A nanobody against bacterial ribosomal protein bL21

A phenylalanine on a strand of bL21, a protein of the bacterial large ribosomal subunit, offered its ring to several side chains of the starting nanobody. All structures and outcomes described here were computed, and none was measured in an experiment.

Target sequence: MYAIIMTGGKQYKVQEGDVVFLEKLAAEEGSSVTFDKVLAVSKEGNLSFGAPVLESASVSGKVLNHGKGEKIIVFKYKAKKNIRKKKGHRQPYTKVQIEKINA

Starting nanobody: EVQLQESGGGLVQAGGSLRLSCAASGSSISDANVGWYRQAPGKQREVVAVILSGGITMYVDSVKGRFTISRDNAKNTVYLQMNSLKPEDTAVYYCNVRIYGDTYTNEWGKGTLVTVSS

Structure prediction before any mutation:
């Protein structure tokens, strides 16, 4: 069984027991979270596709920690001077243990 | 606004193949989740295959291994390759486009008839 959830404007394929890296959530480490924007579920050979969501479905998980991804080096130019800057950027994420798909 | 046109339906013998096309116009569907549905006589419309904007595909078990959904974003078109067709696959097939954002879009094609003779 798996579900497609939407959170932080992105879609994620999840199964019970997965550890997933999501767009940063406001929830504290160690807390439980529920994802109610479930777009699709595959269960026992059946496919459900929400319009817009499967209102009777939810996905629960536990926040393991928050962090940032690998640095992305960005070159920037200023007008008239062509100044190149090396600037690190790391994408914030929340690591979540998927516990249950309620479908 | 997106407009959808299915094509590729027809009559085919059991064990045969058809390829359905869903051509979109008016707007790009590259960010859309697209589903193929079917409705047999006297039955409710059911989803058979879905392709998400990120490329993930999902199938109902009765068509898994026989049907393949795919998309060609350059042609703004989604396909359903149907192999090893069975009489129980006889239905009107519809494509459905869903775009999730500030404004939810949910558009249907007009359908294409597939008839599988025994």
């Amino acid at each position: 069984m798996y579900a497609i959830i939407m959170t932080g404007g992105k879609q994620y394929k999840v199964q019970e027991g997965d550890v997933v890296f999501l767009e940063k959530l406001a929830a504290e480490e160690g807390s439980s979270v529920t994802f109610d924007k479930v777009l699709a579920v595959s269960k026992e050979g059946n496919l459900s596709f929400g319009a817009p969501v499967l209102e009777s479905a939810s996905v629960s998980g536990k926040v393991l920690n928050h962090g940032k991804g690998e640095k992305i080096i960005v070159f920037k130019y200023k007008a008239k001077k062509n100044i190149r800057k090396k600037k690190g950027h790391r994408q914030p994420y929340t690591k979540v243990q998927i516990e249950k798909i309620n479908a | 606004e997106v407009q959808l046109q299915e094509s590729g339906g027809g009559l085919v013998q059991a064990g045969g193949s058809l390829r359905l096309s869903c051509a979109a116009s008016g707007s790009s569907i590259s960010d859309a989740n697209v589903g193929w549905y079917r409705q047999a006589p006297g039955k409710q419309r059911e989803v058979v295959a879905v392709i998400l904007s990120g490329g993930i595909t999902m199938y109902v078990d009765s068509v898994k291994g026989r049907f393949t959904i795919s998309r060609d974003n350059a042609k703004n078109t989604v396909y359903l390759q149907m192999n090893s067709l069975k009489p129980e696959d006889t239905a009107v097939y519809y494509c459905n486009v869903r775009i999730y954002g500030d404004t939810y879009t949910n558009e249907w094609g007009k359908g294409t008839l597939v008839t599988v003779s025994s």

Numbering is sequential along each chain, not by an antibody scheme. That phenylalanine, target F49, lay against binder N33, Y37, V47, V50 and R98. The binder's CDR2 covered the area around target I4, and its CDR3 reached target P52. Each step made one mutation in the baseline, the best design up to then.

The first step gave a binder carrying G54Q, which was predicted to outperform the baseline. Glycine at this CDR2 position had made no lasting contact. Glutamine rested against target Q11 and hydrogen-bonded to its backbone, so the gain probably came from a polar side chain long enough to reach the strand. G54Q joined the baseline.

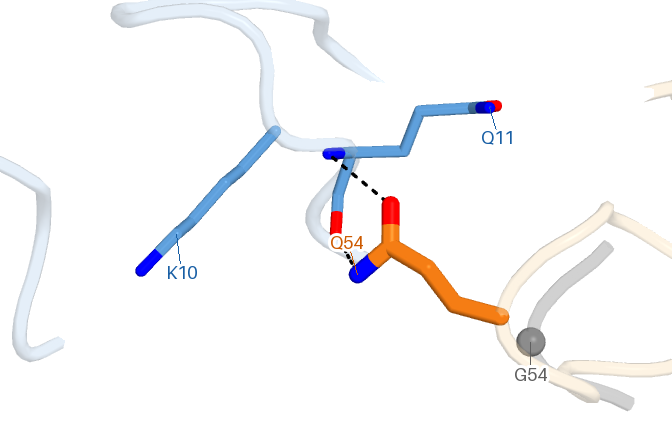
G54Q is shown near target K10 and Q11, with the old side chain gray, the new one orange and target residues blue. Each close-up shows one of several predicted models, with close polar atoms joined by dashes; only those that persist from model to model count as bonds in the text.

The predicted affinity of the R98L variant came out about even with the baseline. In CDR3, arginine had touched target F49 and A51 and hydrogen-bonded to the backbone of F49 and G50. Leucine kept only the nonpolar contacts, which suggested that those bonds added little net benefit. R98 stayed.

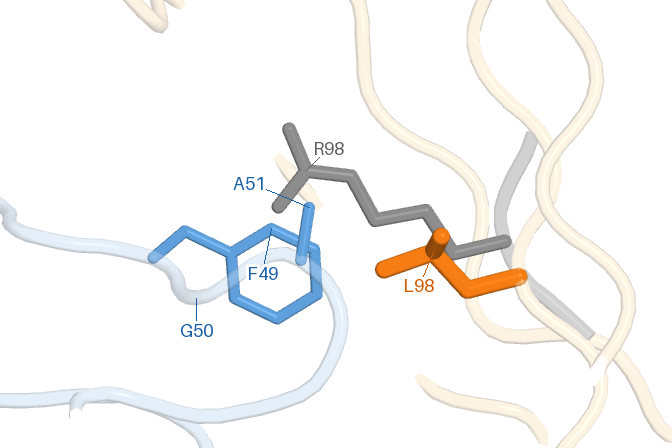
R98L is shown with target F49, G50 and A51.

With M58E, binding was expected to fall sharply. This CDR2 methionine had lain against target Y2, I4, A40 and L47, whereas the glutamate variant could not be placed reliably on the target. Burying a charge in such a hydrophobic patch was the likely cost, and the mutation was dropped.

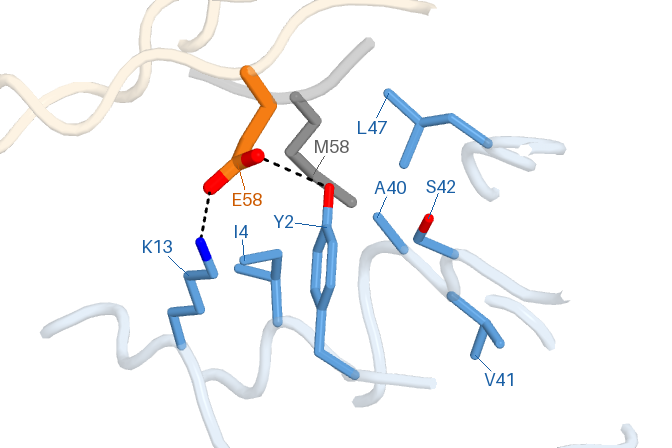
M58E is shown among target Y2, I4, A40 and L47.

The binder carrying Y104S was predicted to roughly match the baseline. The CDR3 tyrosine had touched target P52, and serine found no steady partner. Elsewhere, binder Q54 added hydrogen bonds to target G9 and Q11, and binder I56 shifted from target K13 to I4. The ring seemed dispensable, but without a gain Y104 remained.

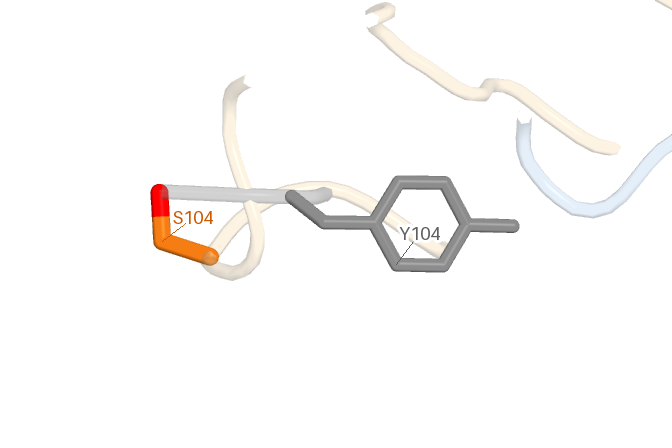
Y104S is shown with the old binder laid onto the new pose and no target residue close enough to draw.

For N33Y, computed affinity came out far behind. The CDR1 asparagine had hydrogen-bonded to target Q11 while touching F49, and with tyrosine no dependable binding arrangement emerged. The large ring probably did not fit between those target residues. N33 was retained.

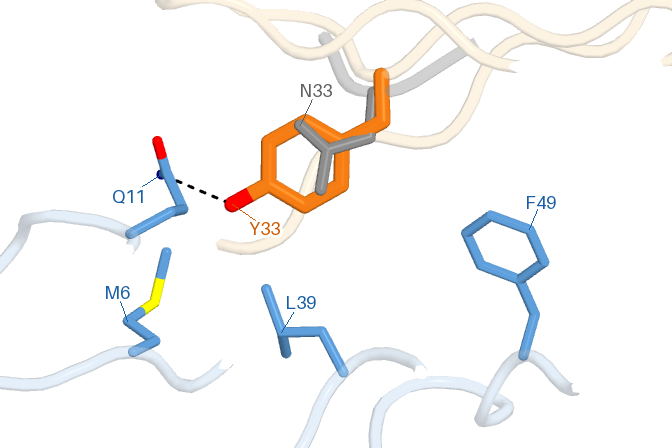
N33Y is shown with target M6, Q11, L39 and F49.

With I56Q, binding was expected to stay about level. The CDR2 isoleucine had leaned on target K13, while glutamine only grazed Q11 and K13. Binder T57 gained a backbone hydrogen bond to target K13, but binder N33 and Y37 lost contact with target F49, and R98 lost its bond to that residue. These changes may have offset each other, and the baseline stood.

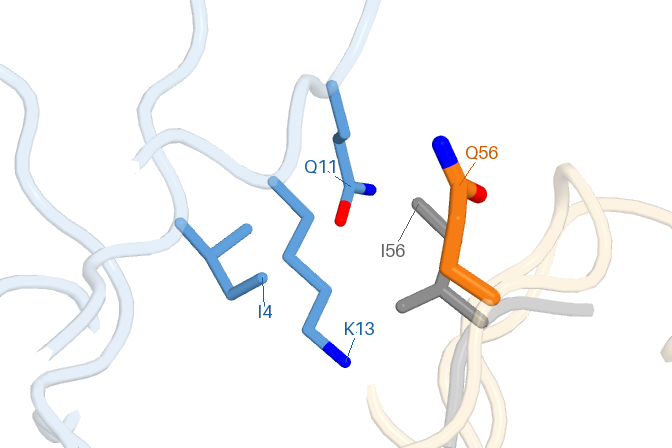
I56Q is shown beside target I4, Q11 and K13.

The binder carrying N33S was predicted to underperform the baseline. Serine merely brushed target Q11 and F49, giving up asparagine's hydrogen bond and close fit. Together with the tyrosine result, this suggested a need for a polar side chain of intermediate size. N33 again stayed.

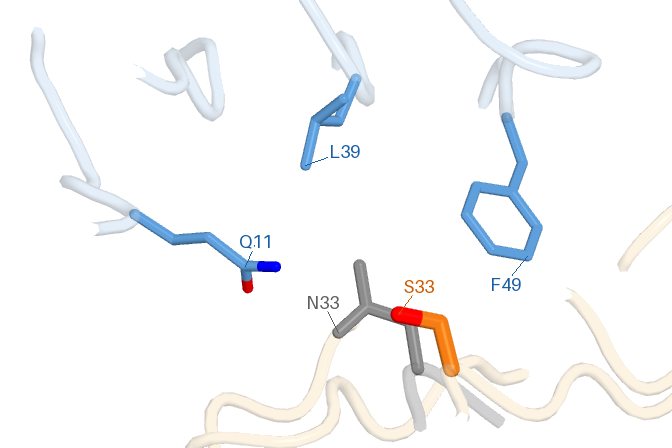
N33S is shown with target Q11, L39 and F49.

The modelled affinity of I56V came out about even. Valine lost isoleucine's contact with target K13, and binder Q54 no longer rested against target Q11. Since glutamine had also been tolerated, position 56 appeared to contribute little. I56 was kept.

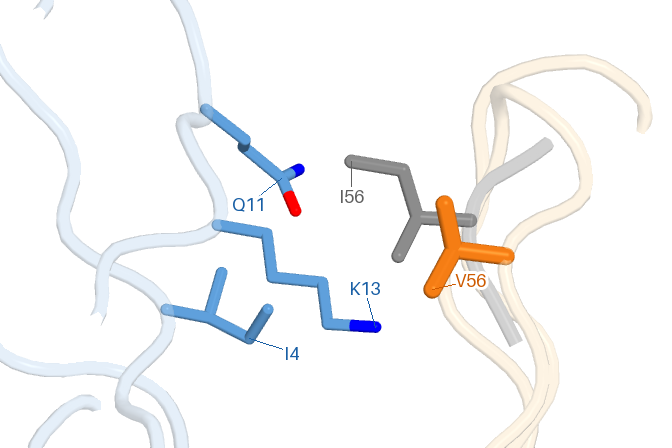
I56V is shown beside target I4, Q11 and K13.

With L52F, binding was expected to increase. Leucine at this CDR2 position had reached only target I4, while phenylalanine also met Q11, L39, A40 and F49. Binder M58 additionally touched target V41 and S42, although binder Y100 left target L39. The larger ring apparently filled a mostly hydrophobic space that leucine had left open. L52F joined G54Q in the baseline.

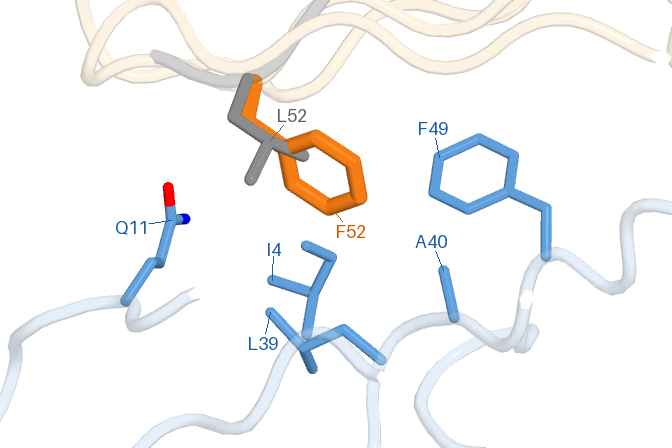
L52F is shown among target I4, Q11, L39, A40 and F49.

The binder carrying Q54L was predicted to bind less well than this baseline. Leucine still touched target Q11, but its side chain could not replace glutamine's hydrogen bond. Binder S53 also lost its bond to Q11, and binder F52 lost contact with target Q11 and L39, the latter now reached by Y100. Hydrogen bonding, beyond simple bulk, therefore seemed to matter here. Q54 remained.

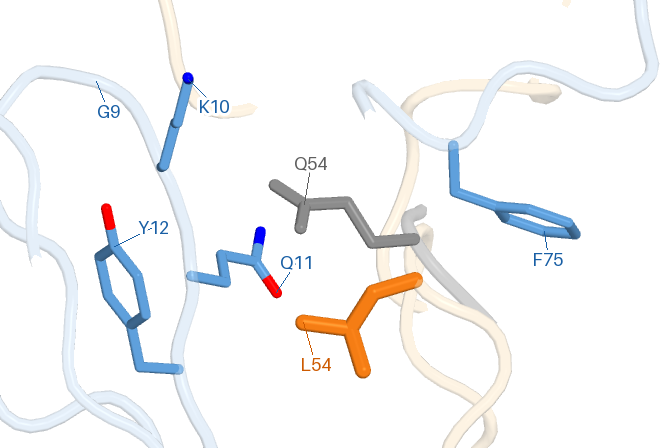
Q54L is shown near target G9, K10, Q11 and Y12.

For M58V, predicted affinity came out far ahead. Valine kept methionine's contacts with target Y2, I4 and L47 but gave up A40, V41 and S42, and binder F52 lost touch with target Q11. These losses did not explain the gain. Possibly a compact, beta-branched residue settled into the patch more easily than a long, flexible one. M58V entered the baseline.

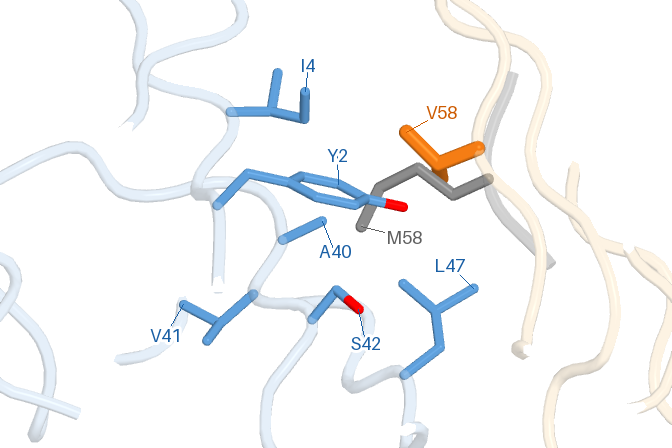
M58V is shown with target Y2, I4, A40, V41, S42 and L47.

With F52G, binding was expected to decrease steeply. Phenylalanine had bridged target I4, L39, A40 and F49, and without it the modelled complex became uncertain. Removing the side chain presumably left a cavity in the interface and loosened CDR2. F52 was retained.

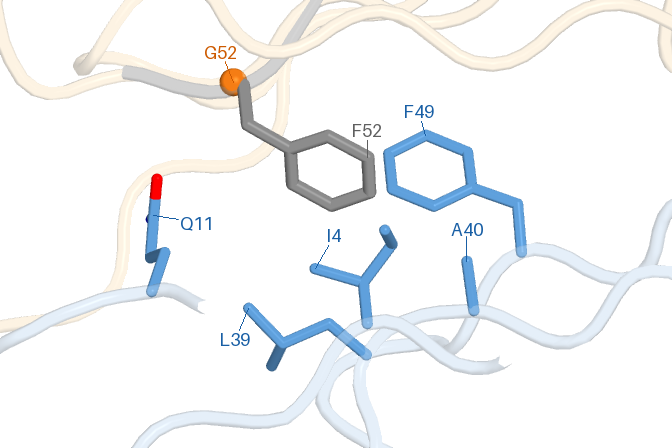
The F52G variant is laid onto the earlier design's pose, near target I4, L39, A40 and F49.

The binder carrying V58L was predicted to perform far worse than the baseline. Leucine touched the same target residues as valine, Y2, I4 and L47, and binder F52 even regained target Q11. The contacts thus left the drop unexplained. Shape may have mattered, since leucine branches farther from the backbone than valine and cannot bend as freely as methionine. V58 stayed.

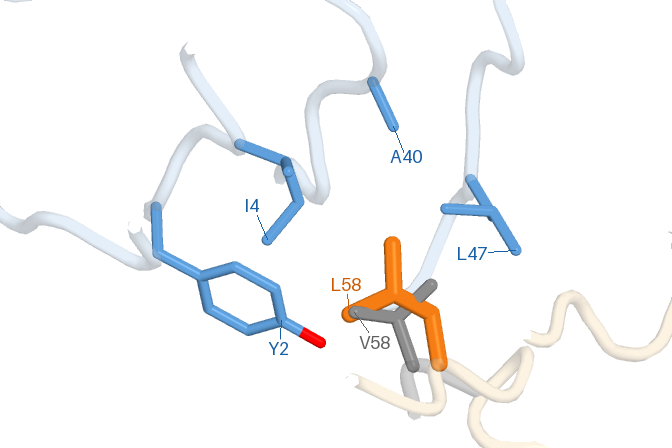
V58L is shown with target Y2, I4, A40 and L47.

The computed affinity of Y104R came out about even. Tyrosine had lain against target A51 and P52, whereas arginine made no persistent contact, and binder Y100 picked up target M6. As with serine, losing the ring seemed to cost little. The baseline was unchanged.

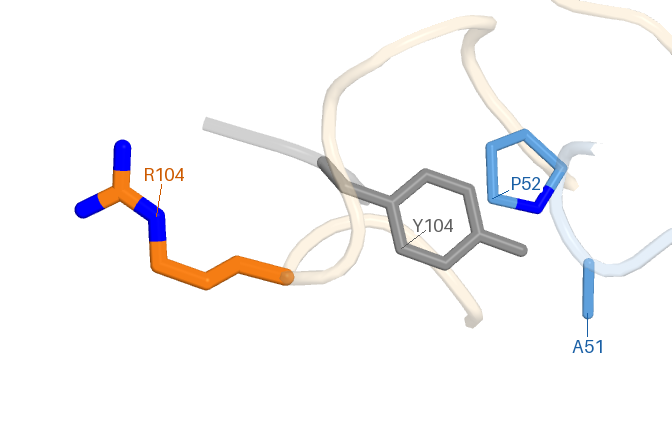
Y104R is shown near target A51 and P52.

With F52H, binding was expected to weaken greatly. Phenylalanine's contacts with target I4, L39, A40 and F49 gave way to a complex that could not be modelled with confidence. Histidine is aromatic but smaller and more polar, so a ring alone was apparently insufficient in these oily surroundings. F52 remained.

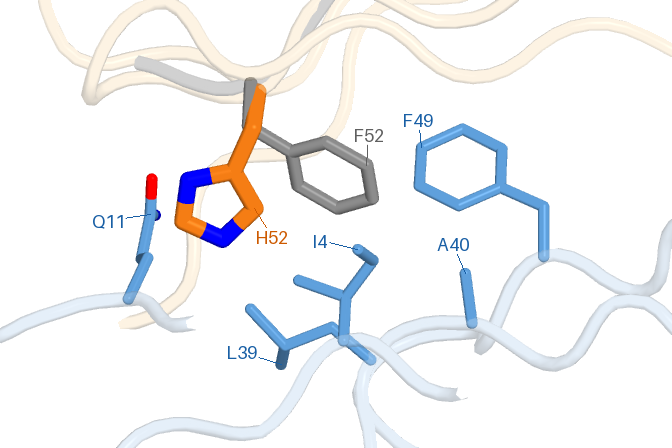
The F52H variant is laid onto the earlier design's pose, near target I4, L39, A40 and F49.

The binder carrying Y59N was predicted to bind about as well as the baseline. Both tyrosine and asparagine at this CDR2 position only skimmed target Y2 and L47, which suggested a peripheral role. Binder F52 lost its contact with target F49 without evident penalty. Y59 was kept.

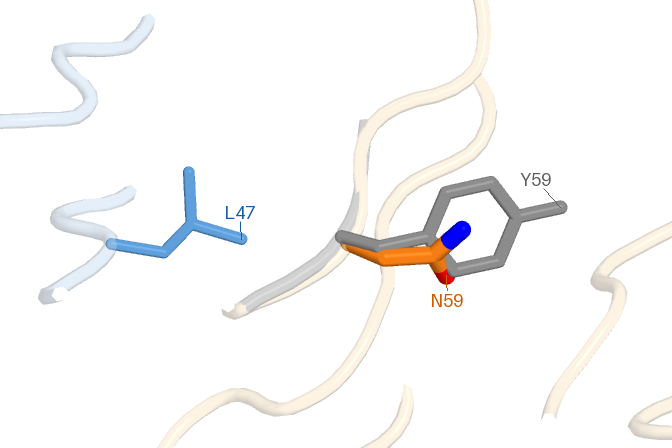
Y59N is shown near target L47.

The best design overall carried L52F/G54Q/M58V, all in CDR2. It was predicted to bind far better than the starting nanobody, with a confidently modelled interface.

Final nanobody: EVQLQESGGGLVQAGGSLRLSCAASGSSISDANVGWYRQAPGKQREVVAVIFSQGITVYVDSVKGRFTISRDNAKNTVYLQMNSLKPEDTAVYYCNVRIYGDTYTNEWGKGTLVTVSS

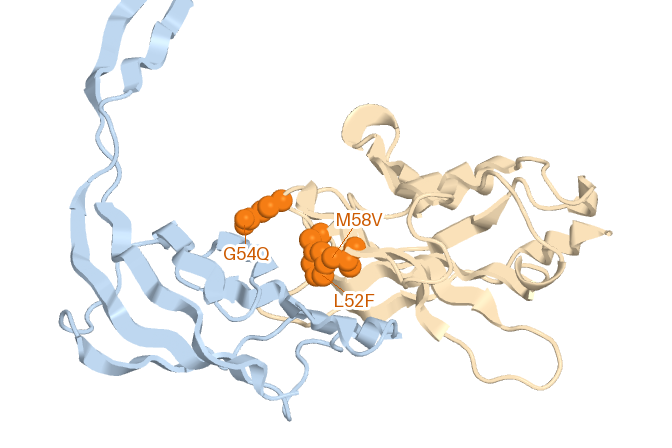
The whole final complex is shown with the target pale blue, the binder pale orange and the side chains that differ from the start as orange spheres.

For this target, the predictions favored a well-fitted hydrophobic core bordered by hydrogen bonds. Binder position 52 did best with a large nonpolar ring, phenylalanine, spanning target I4, L39, A40 and F49. Position 58 did best with compact valine against target Y2, I4 and L47. At the polar border, the predictions preferred asparagine at binder 33 and glutamine at 54, bonding to target Q11 and the nearby backbone.

Binder Y37, V47 and V50 also surrounded target F49, while D61 bonded to target G45 through its backbone and Y100 held on to target P52. These positions were never varied, so their preferences remained unknown. Binder positions 56, 59, 98 and 104 accepted the substitutions tried with little predicted change.

The predictions argued against glycine or histidine at binder 52, glutamate or leucine at 58, tyrosine or serine at 33, and leucine in place of glutamine at 54. They favored matching each side chain's shape and polarity to its patch of the target over simply adding contacts.